The target is a D-isomer specific 2-hydroxyacid dehydrogenase catalytic domain-containing protein, possibly just one domain of it: MAKPKVFITRQLPTELASLEQIVTLEVWRQRQPPPYEVLLEKVKTIDGLLCLLTDRIDCQLIEAATSLKVISIMAVGYDNIDISAATARHIPVGYTPGVLTDAT

The starting design is an 88-residue minibinder: SDELLYKKQIYIGIMHLLLWLARSFLKDKDDDDDDDDDEFRASLSKLASYIMKNFVEALEEVEDEGEEEKYEEIAEKFIKKIKKLMNR

Here is the predicted structure of the unmutated complex.
């Protein structure tokens, strides 16, 4: 089975070579966040999304992300993410204090 | 305006990503291919150790002892869950 595909919405100041051993990794390298239309296209084929508060993760995007298994946000909040949509798709949402699962 | 990314938030973000992808990936592979599971688990173990080492380094920047304890709890849960997946 092919490695999981991951999109990271921002270039990070950390070494990612170890992550590339376990996932197929694509990193957004521009300083501005990916425009919504770009993000909408990218999520269609990925298994994991690592994002920021500046990324709009709405119901339309979550529904387009048919293979997505996890959303992880590098922040203490998640106002940008439609949690109800993620829960309906059984997609856990991780954030700095913890993780939101579909425990229901 | 741009937000500052702290290393601890980055490593916690990667921990969540890996844990849930590993759970999903190993669940799917139980149907088809045990040999790939061993290679994946070995790579996951190596990556988890790397993440924990760098996360501990990032915690040196935490000034509040209560906040540090919260992040240590997150890291402890991550390691326990990774070990469970490795012992499948």
């Amino acid at each position: 089975m092919a490695k999981p595909k991951v999109f990271i919405t921002r270039q990070l100041p950390t070494e990612l070579a170890s992550l590339e051993q376990i996932v197929t990794l694509e990193v957004w390298r521009q300083r501005q966040p990916p425009p919504y239309e770009v993000l909408l296209e990218k999520v269609k084929t990925i298994d994991g999304l690592l994002c920021l508060l500046t990324d709009r993760i709405d119901c339309q995007l979550i529904e387009a992300a048919t293979s997505l298994k996890v959303i992880s946000i590098m922040a203490v909040g998640y106002d940008n993410i439609d949690i109800s949509a993620a829960t309906a798709r059984h997609i856990p949402v991780g954030y700095t204090p913890g993780v939101l699962t579909d425990a229901t | 305006s741009d937000e500052l990314l702290y290393k601890k938030q980055i490593y916690i973000g990667i921990m969540h990503l890996l844990l849930w992808l590993a759970r999903s990936f190993l669940k799917d592979k139980d149907d088809d291919d045990d040999d790939d599971d061993d290679e994946f688990r070995a790579s996951l173990s190596k990556l988890a150790s790397y993440i924990m080492k760098n996360f501990v380094e990032a915690l040196e920047e935490v000034e509040d002892e209560g906040e540090e304890e919260k992040y240590e709890e997150i890291a402890e849960k991550f390691i326990k869950k990774i070990k469970k997946l490795m012992n499948r």

The binder's first helix lies across a largely nonpolar site, including target strand residues V6, V70 and S72 and the loops around P13, M74 and Y95. Its second helix meets target S18, L19 and I22, and its third reaches T96 and P97. Every structure and change in binding here is computed, not measured. Each design is compared with the incumbent, the best so far, and residues are the binder's unless assigned to the target.

G13 hydrogen-bonds through its backbone to target S72, and L44 rests against target I22. Are G13L and L44W together predicted to hurt or help binding? They hurt. L13 meets target S72, M74 and Y95 without that bond, W44 finds no lasting contact, and H16 loses target Y95 as the binder moves. Added bulk at either position may force the move.

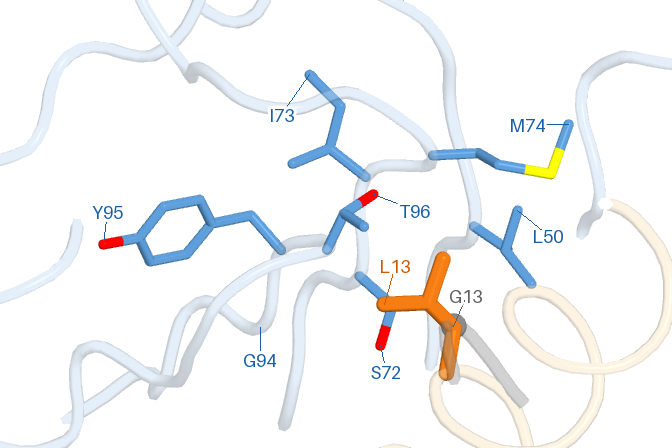
G13L near target S72, M74 and Y95, with the old side chain gray, the new one orange and target residues blue. Each close-up shows one of several predicted models, with close polar atoms joined by dashes; the text goes by what most predictions agree on, which may be fewer bonds.

L5 grazes target L12, L52 and M74, while S24 lies against target K69. Would L5V with S24E disrupt binding? No, predicted binding looks undisturbed. V5 falls out of contact and E24 still meets target K69, with no evident benefit from the opposite charges.

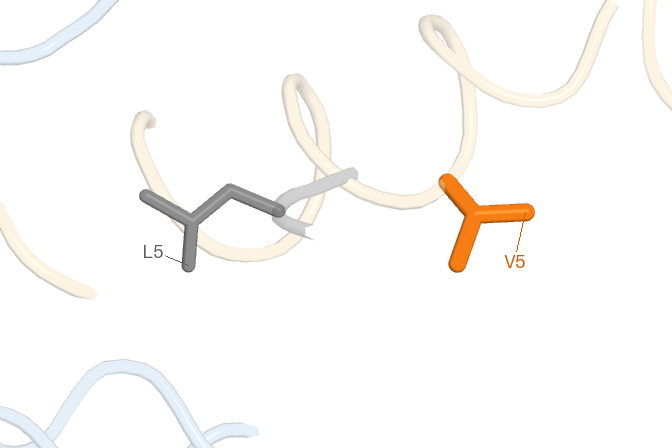
L5V, with the old binder laid onto the new pose and no target residue close enough to draw.

L47, in the second helix, covers target S18, L19 and I22. What is the predicted outcome of L47Q? No meaningful shift. The polar glutamine leaves this patch, and F40 and L44 lose target I22. The binder resettles with Y11 hydrogen-bonded to target T14, which may compensate.

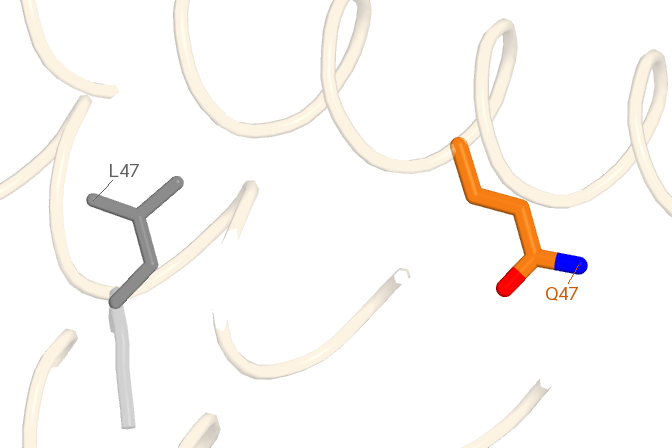
L47Q, with the old binder laid onto the new pose and no target residue near enough to show.

F25 sits against target M1 and P4. Does the binder bind better with F25Y? No, the prediction is about the same. Tyrosine keeps target M1 but loses P4, so this edge of the site seems to tolerate a hydroxyl.

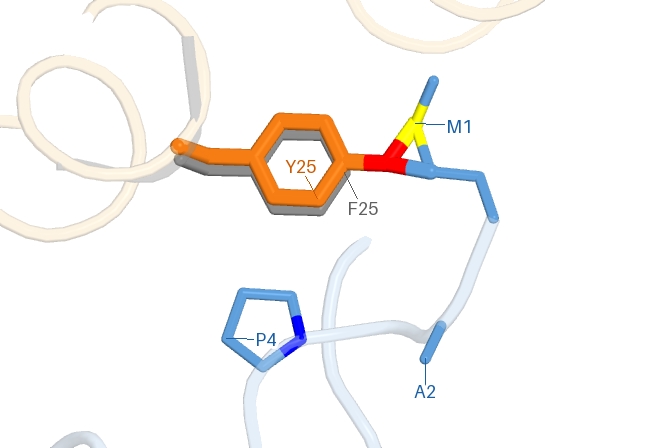
F25Y beside target M1, A2 and P4.

I82, in the third helix, has no lasting contact with the target. Is I82L a gain-of-affinity replacement? Yes, predicted affinity improves, and this design becomes the incumbent. L82 stays off the target too, so contacts do not explain the gain. Leucine favors helices more than isoleucine does and may steady the fold.

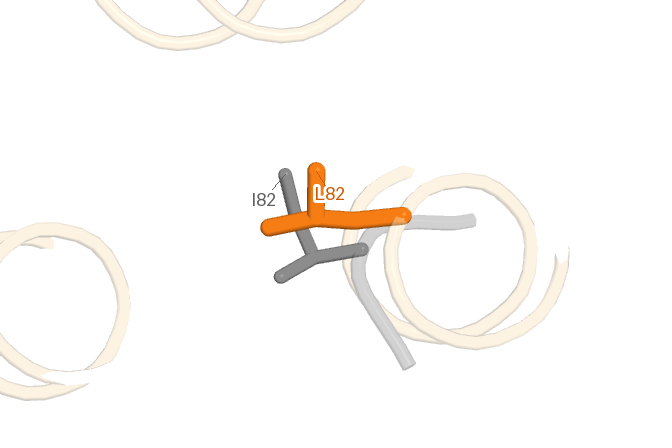
I82L, with no target residue close enough to draw.

G13 bonds to target S72, and L18 brushes target L19. Can G13S with L18A be regarded as beneficial? No, the pair is predicted to be detrimental. S13 keeps its bond and adds one to the backbone of target I73, while A18 grazes target L19 and I22. However, the binder moves, Q9 and I10 lose target M74, and H16 trades its bond to target Y95 for one to G94. Even serine may crowd position 13, though L18A could also contribute.

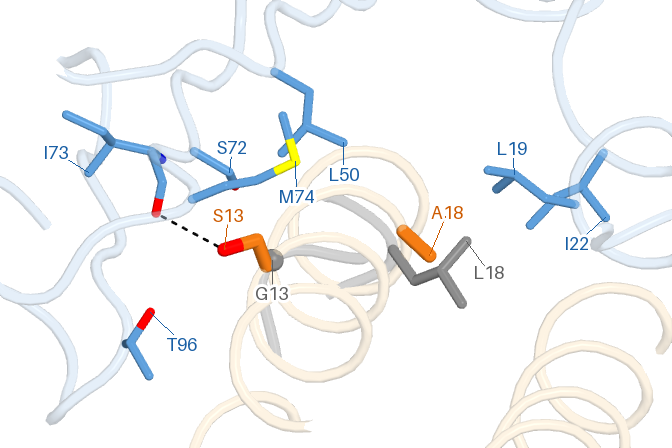
G13S and L18A with target L19, I22, S72, I73 and M74.

I10 nestles among target L12, P13, T14 and M74, while K83 is off the interface. Do I10T and K83A hurt or help? Neither, in the prediction. Threonine, branched like isoleucine, keeps all those contacts except target P13, and A83 stays clear. The similar shape may be enough here.

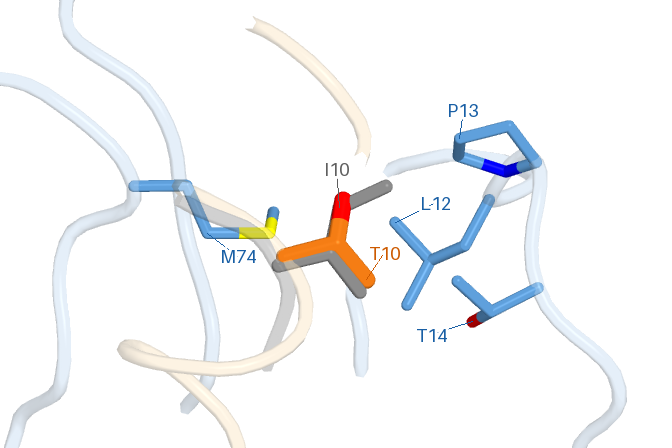
I10T among target L12, P13, T14 and M74.

I12 lies on target T96, and L21 fits against target P4, D47 and V70. Would I12Q with L21I disrupt binding? Yes, predicted binding is severely disrupted. Q12 gains a hydrogen bond to target T96, but I21 leaves leucine's niche and only skims target I22 and V23. H16 also loses target G98. Isoleucine's earlier branch may fit poorly, although neither replacement is tested alone.

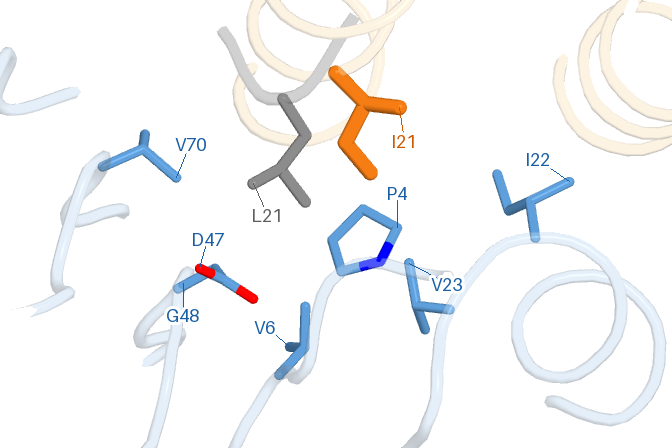
L21I with target P4, I22, V23, D47 and V70.

H16 lies along target G94, Y95 and G98, hydrogen-bonding to the backbone of the last two, and S43 touches target I22. What is the predicted outcome of H16V with S43R? A reduction. The binder moves, V16 meets target S72 and V99, and R43 makes no lasting contact. Valine's side chain cannot hydrogen-bond, which plausibly accounts for part of the loss.

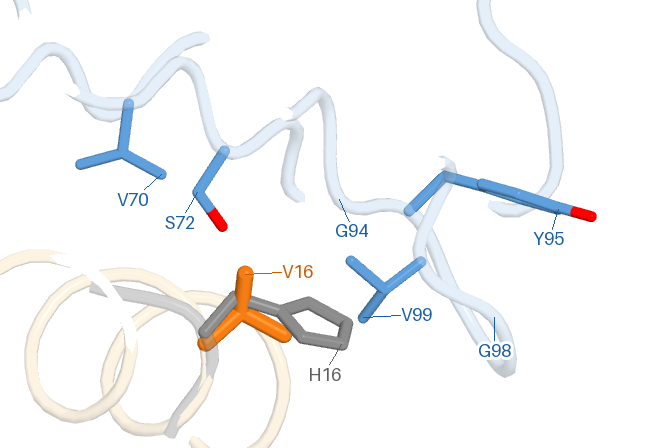
H16V with target S72, G94, Y95, G98 and V99.

Y11 rests on target T14, and G13 sits at target S72. Does the binder bind better with Y11S and G13R? No, it is predicted to bind far worse. The complex has no reliable modelled arrangement, so new contacts cannot be read. A long, charged arginine may not fit in glycine's place, but the tyrosine ring is also gone.

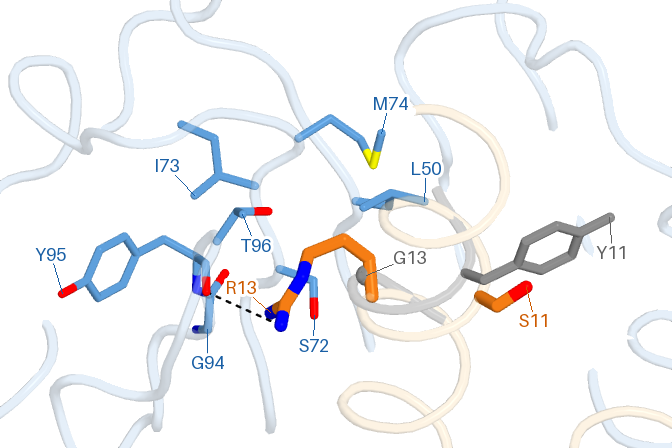
G13R and Y11S, with target S72, M74 and Y95 among the residues drawn.

Y11 touches target T14, and L18 has slight contact with target L19. Is Y11F with L18F a gain-of-affinity pair? No, it reduces predicted affinity. F11 keeps target T14, F18 reaches target I22, and Y50 gains hydrogen bonds to target T14 and E15, while I10 loses target M74. The added contacts do not translate into a gain, and the cause is unclear.

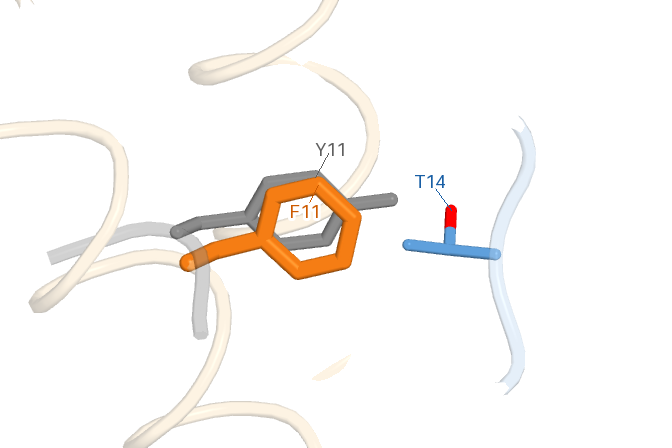
Y11F beside target T14.

I10 spans target L12, P13, T14 and M74, with Y11 also on T14. Can I10V with Y11H be regarded as beneficial? No, the pair is predicted to be highly detrimental. V10 retains only target L12 and M74, and H11 scarcely reaches target T14. Shrinking both neighbors probably loosens the hold on this loop.

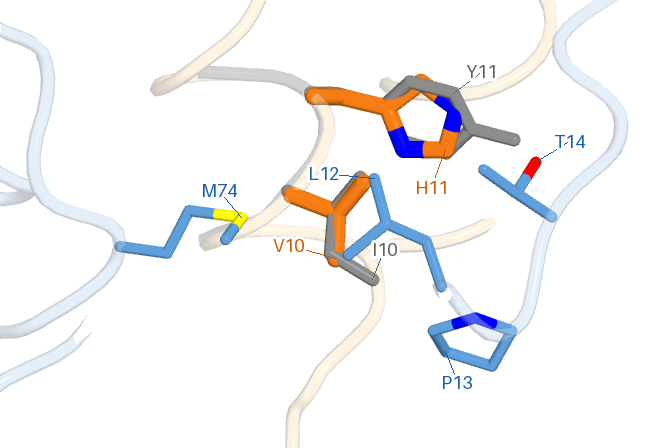
I10V and Y11H with target L12, P13, T14 and M74.

In the incumbent, Q9 touches target M74 and T96. Does Q9I hurt or help? It hurts predicted binding greatly. I9 keeps both partners, and Y6 and Y11 even gain contacts, so the contacts leave the loss unexplained. A stiff, branched, nonpolar side chain may suit this spot less than flexible, polar glutamine.

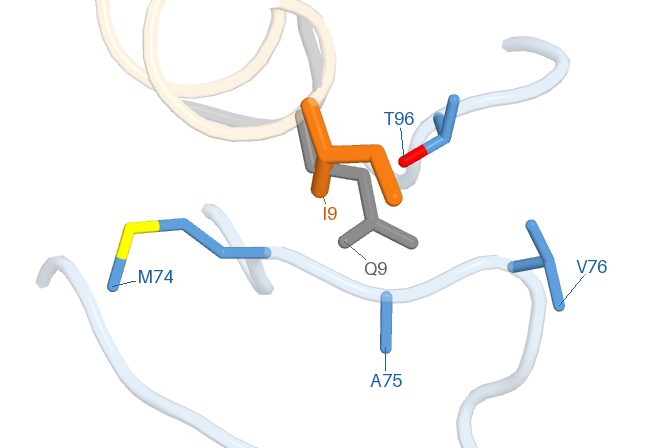
Q9I near target M74, A75, V76 and T96.

G13 bonds to target S72, and L44 lies by target I22. Would G13F with L44M disrupt binding? Yes, the predicted disruption is large. F13 keeps the backbone bond and meets target I73, M74, Y95 and T96, but M44 has no lasting partner. The binder moves, with Q9 and I10 losing target M74 and I12 losing target T96. The ring may wedge the helix out of place.

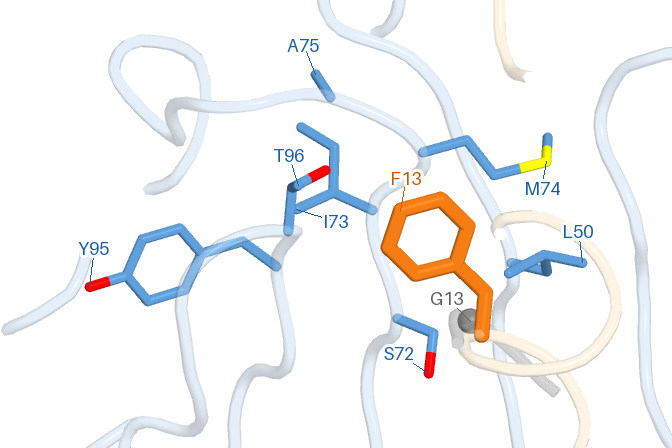
G13F with target S72, I73, M74, Y95 and T96.

W20 lies against target V70, P92 and T101, while K83 is away from the target. What is the predicted outcome of W20G with K83A? An improvement, and this design becomes the incumbent, carrying I82L forward too. G20 only grazes target K69 and V70, A83 stays clear, and H16 gains target V99. Removing the large ring may let the helix settle, or alanine may steady the third helix. K83A brought no gain alongside I10T, but that does not isolate W20G.

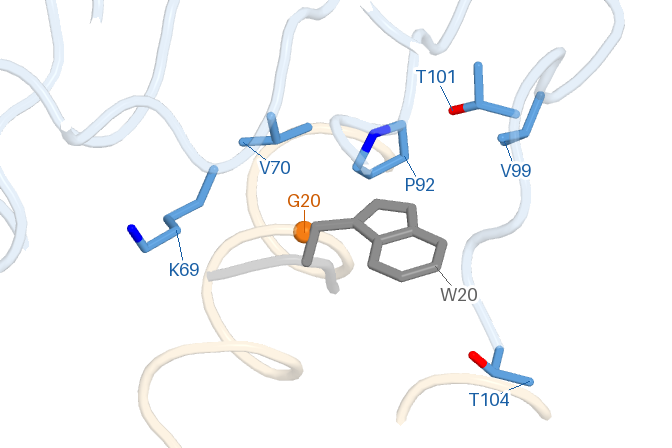
W20G with target K69, V70, P92, V99 and T101.

I10 still contacts target L12, P13, T14 and M74, and M15 has no regular target partner. Does the binder bind better with I10T and M15I? No, far worse in the prediction. T10 keeps those contacts and I15 makes none, though D36 loses its bond to target M1. Since I10T was tolerated in an earlier design, M15I may be disturbing the binder's fold, but the incumbent has changed since then.

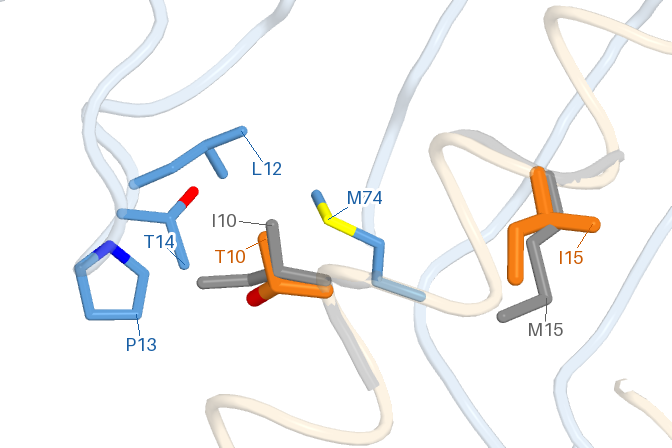
I10T and M15I, with target L12, P13, T14 and M74.

L47 covers target S18, L19 and I22, while E65 in the third helix is off the interface. Is L47Q with E65K a gain-of-affinity pair? No, predicted affinity falls. Neither new residue holds the target, and as the binder moves, I10 loses target T14 and H16 loses target V99. L47Q alone made little difference earlier, so the charge reversal or the newer incumbent may matter.

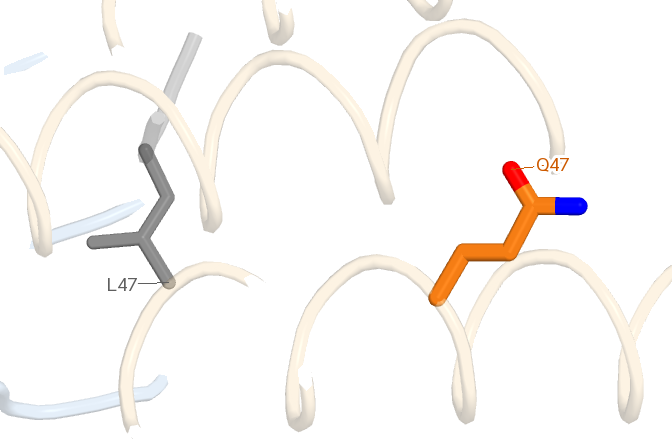
L47Q, with the old binder laid onto the new pose and no target residue within drawing distance.

F40, in the second helix, sits against target M1, P4 and I22. Can F40K be regarded as beneficial? No, it is predicted to be detrimental. K40 only brushes target M1. A charged, flexible chain probably covers this nonpolar patch less well than an aromatic ring.

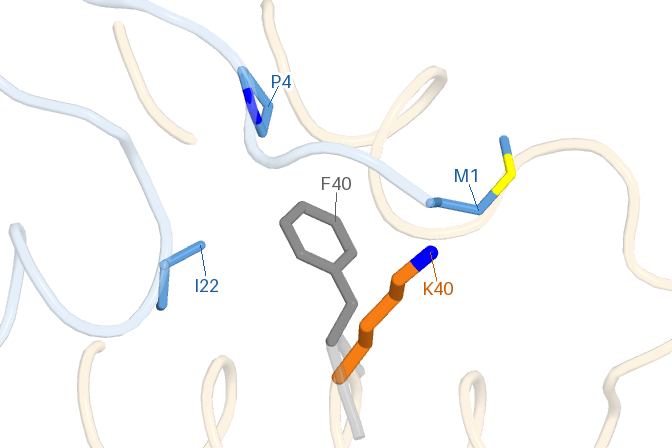
F40K with target M1, P4 and I22.

Y6 has no lasting target contact, and L44 now just grazes target I22. Do Y6I and L44Y hurt or help? They hurt predicted binding greatly. I6 stays off the target and Y44 presses on target I22, but H16 loses contact with target G98 and V99, and D36 loses its bond to target M1. Closer contact at position 44 may come at the first helix's expense, though Y6I could also be responsible.

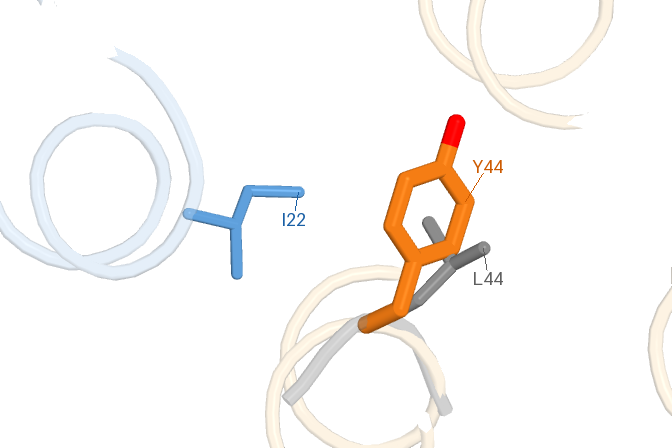
L44Y beside target I22.

The best design overall carries W20G, I82L and K83A. It is predicted to bind better than the start, with a confidently modelled interface: SDELLYKKQIYIGIMHLLLGLARSFLKDKDDDDDDDDDEFRASLSKLASYIMKNFVEALEEVEDEGEEEKYEEIAEKFIKKLAKLMNR

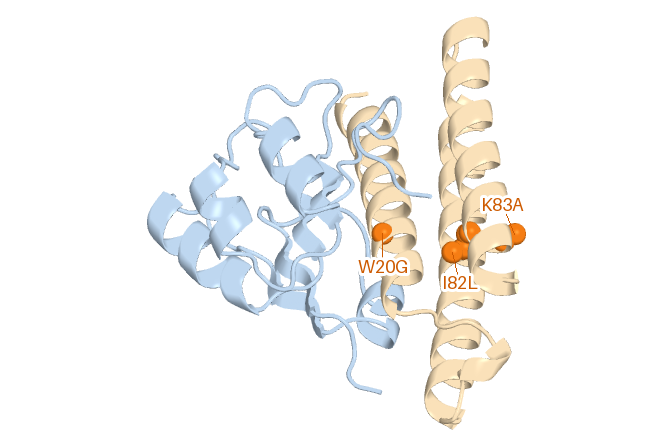
The final complex, with the target pale blue, the binder pale orange and side chains that differ from the start as orange spheres.

The predictions favor a first helix lying close against the target. They favor glycine at 13 beside target S72, histidine at 16 bonding to the backbone of target Y95 and G98, and leucine at 21 against target P4, D47 and V70. Isoleucine at 10, or in one design threonine, covers the target loop from L12 to T14, with tyrosine preferred at 11. Much of this evidence comes from paired replacements, so it is suggestive. Single replacements more directly support glutamine over isoleucine at 9 and phenylalanine over lysine at 40.

Position 25 accepts either aromatic residue tried, and position 20 needs no large ring, at least alongside A83. Leucine at 82 is favored without touching the target. The predictions argue against any side chain tried at 13, and against the larger or longer residues tried at 44. They also discourage judging a replacement by its new contacts alone, since several designs gain contacts while predicted binding falls.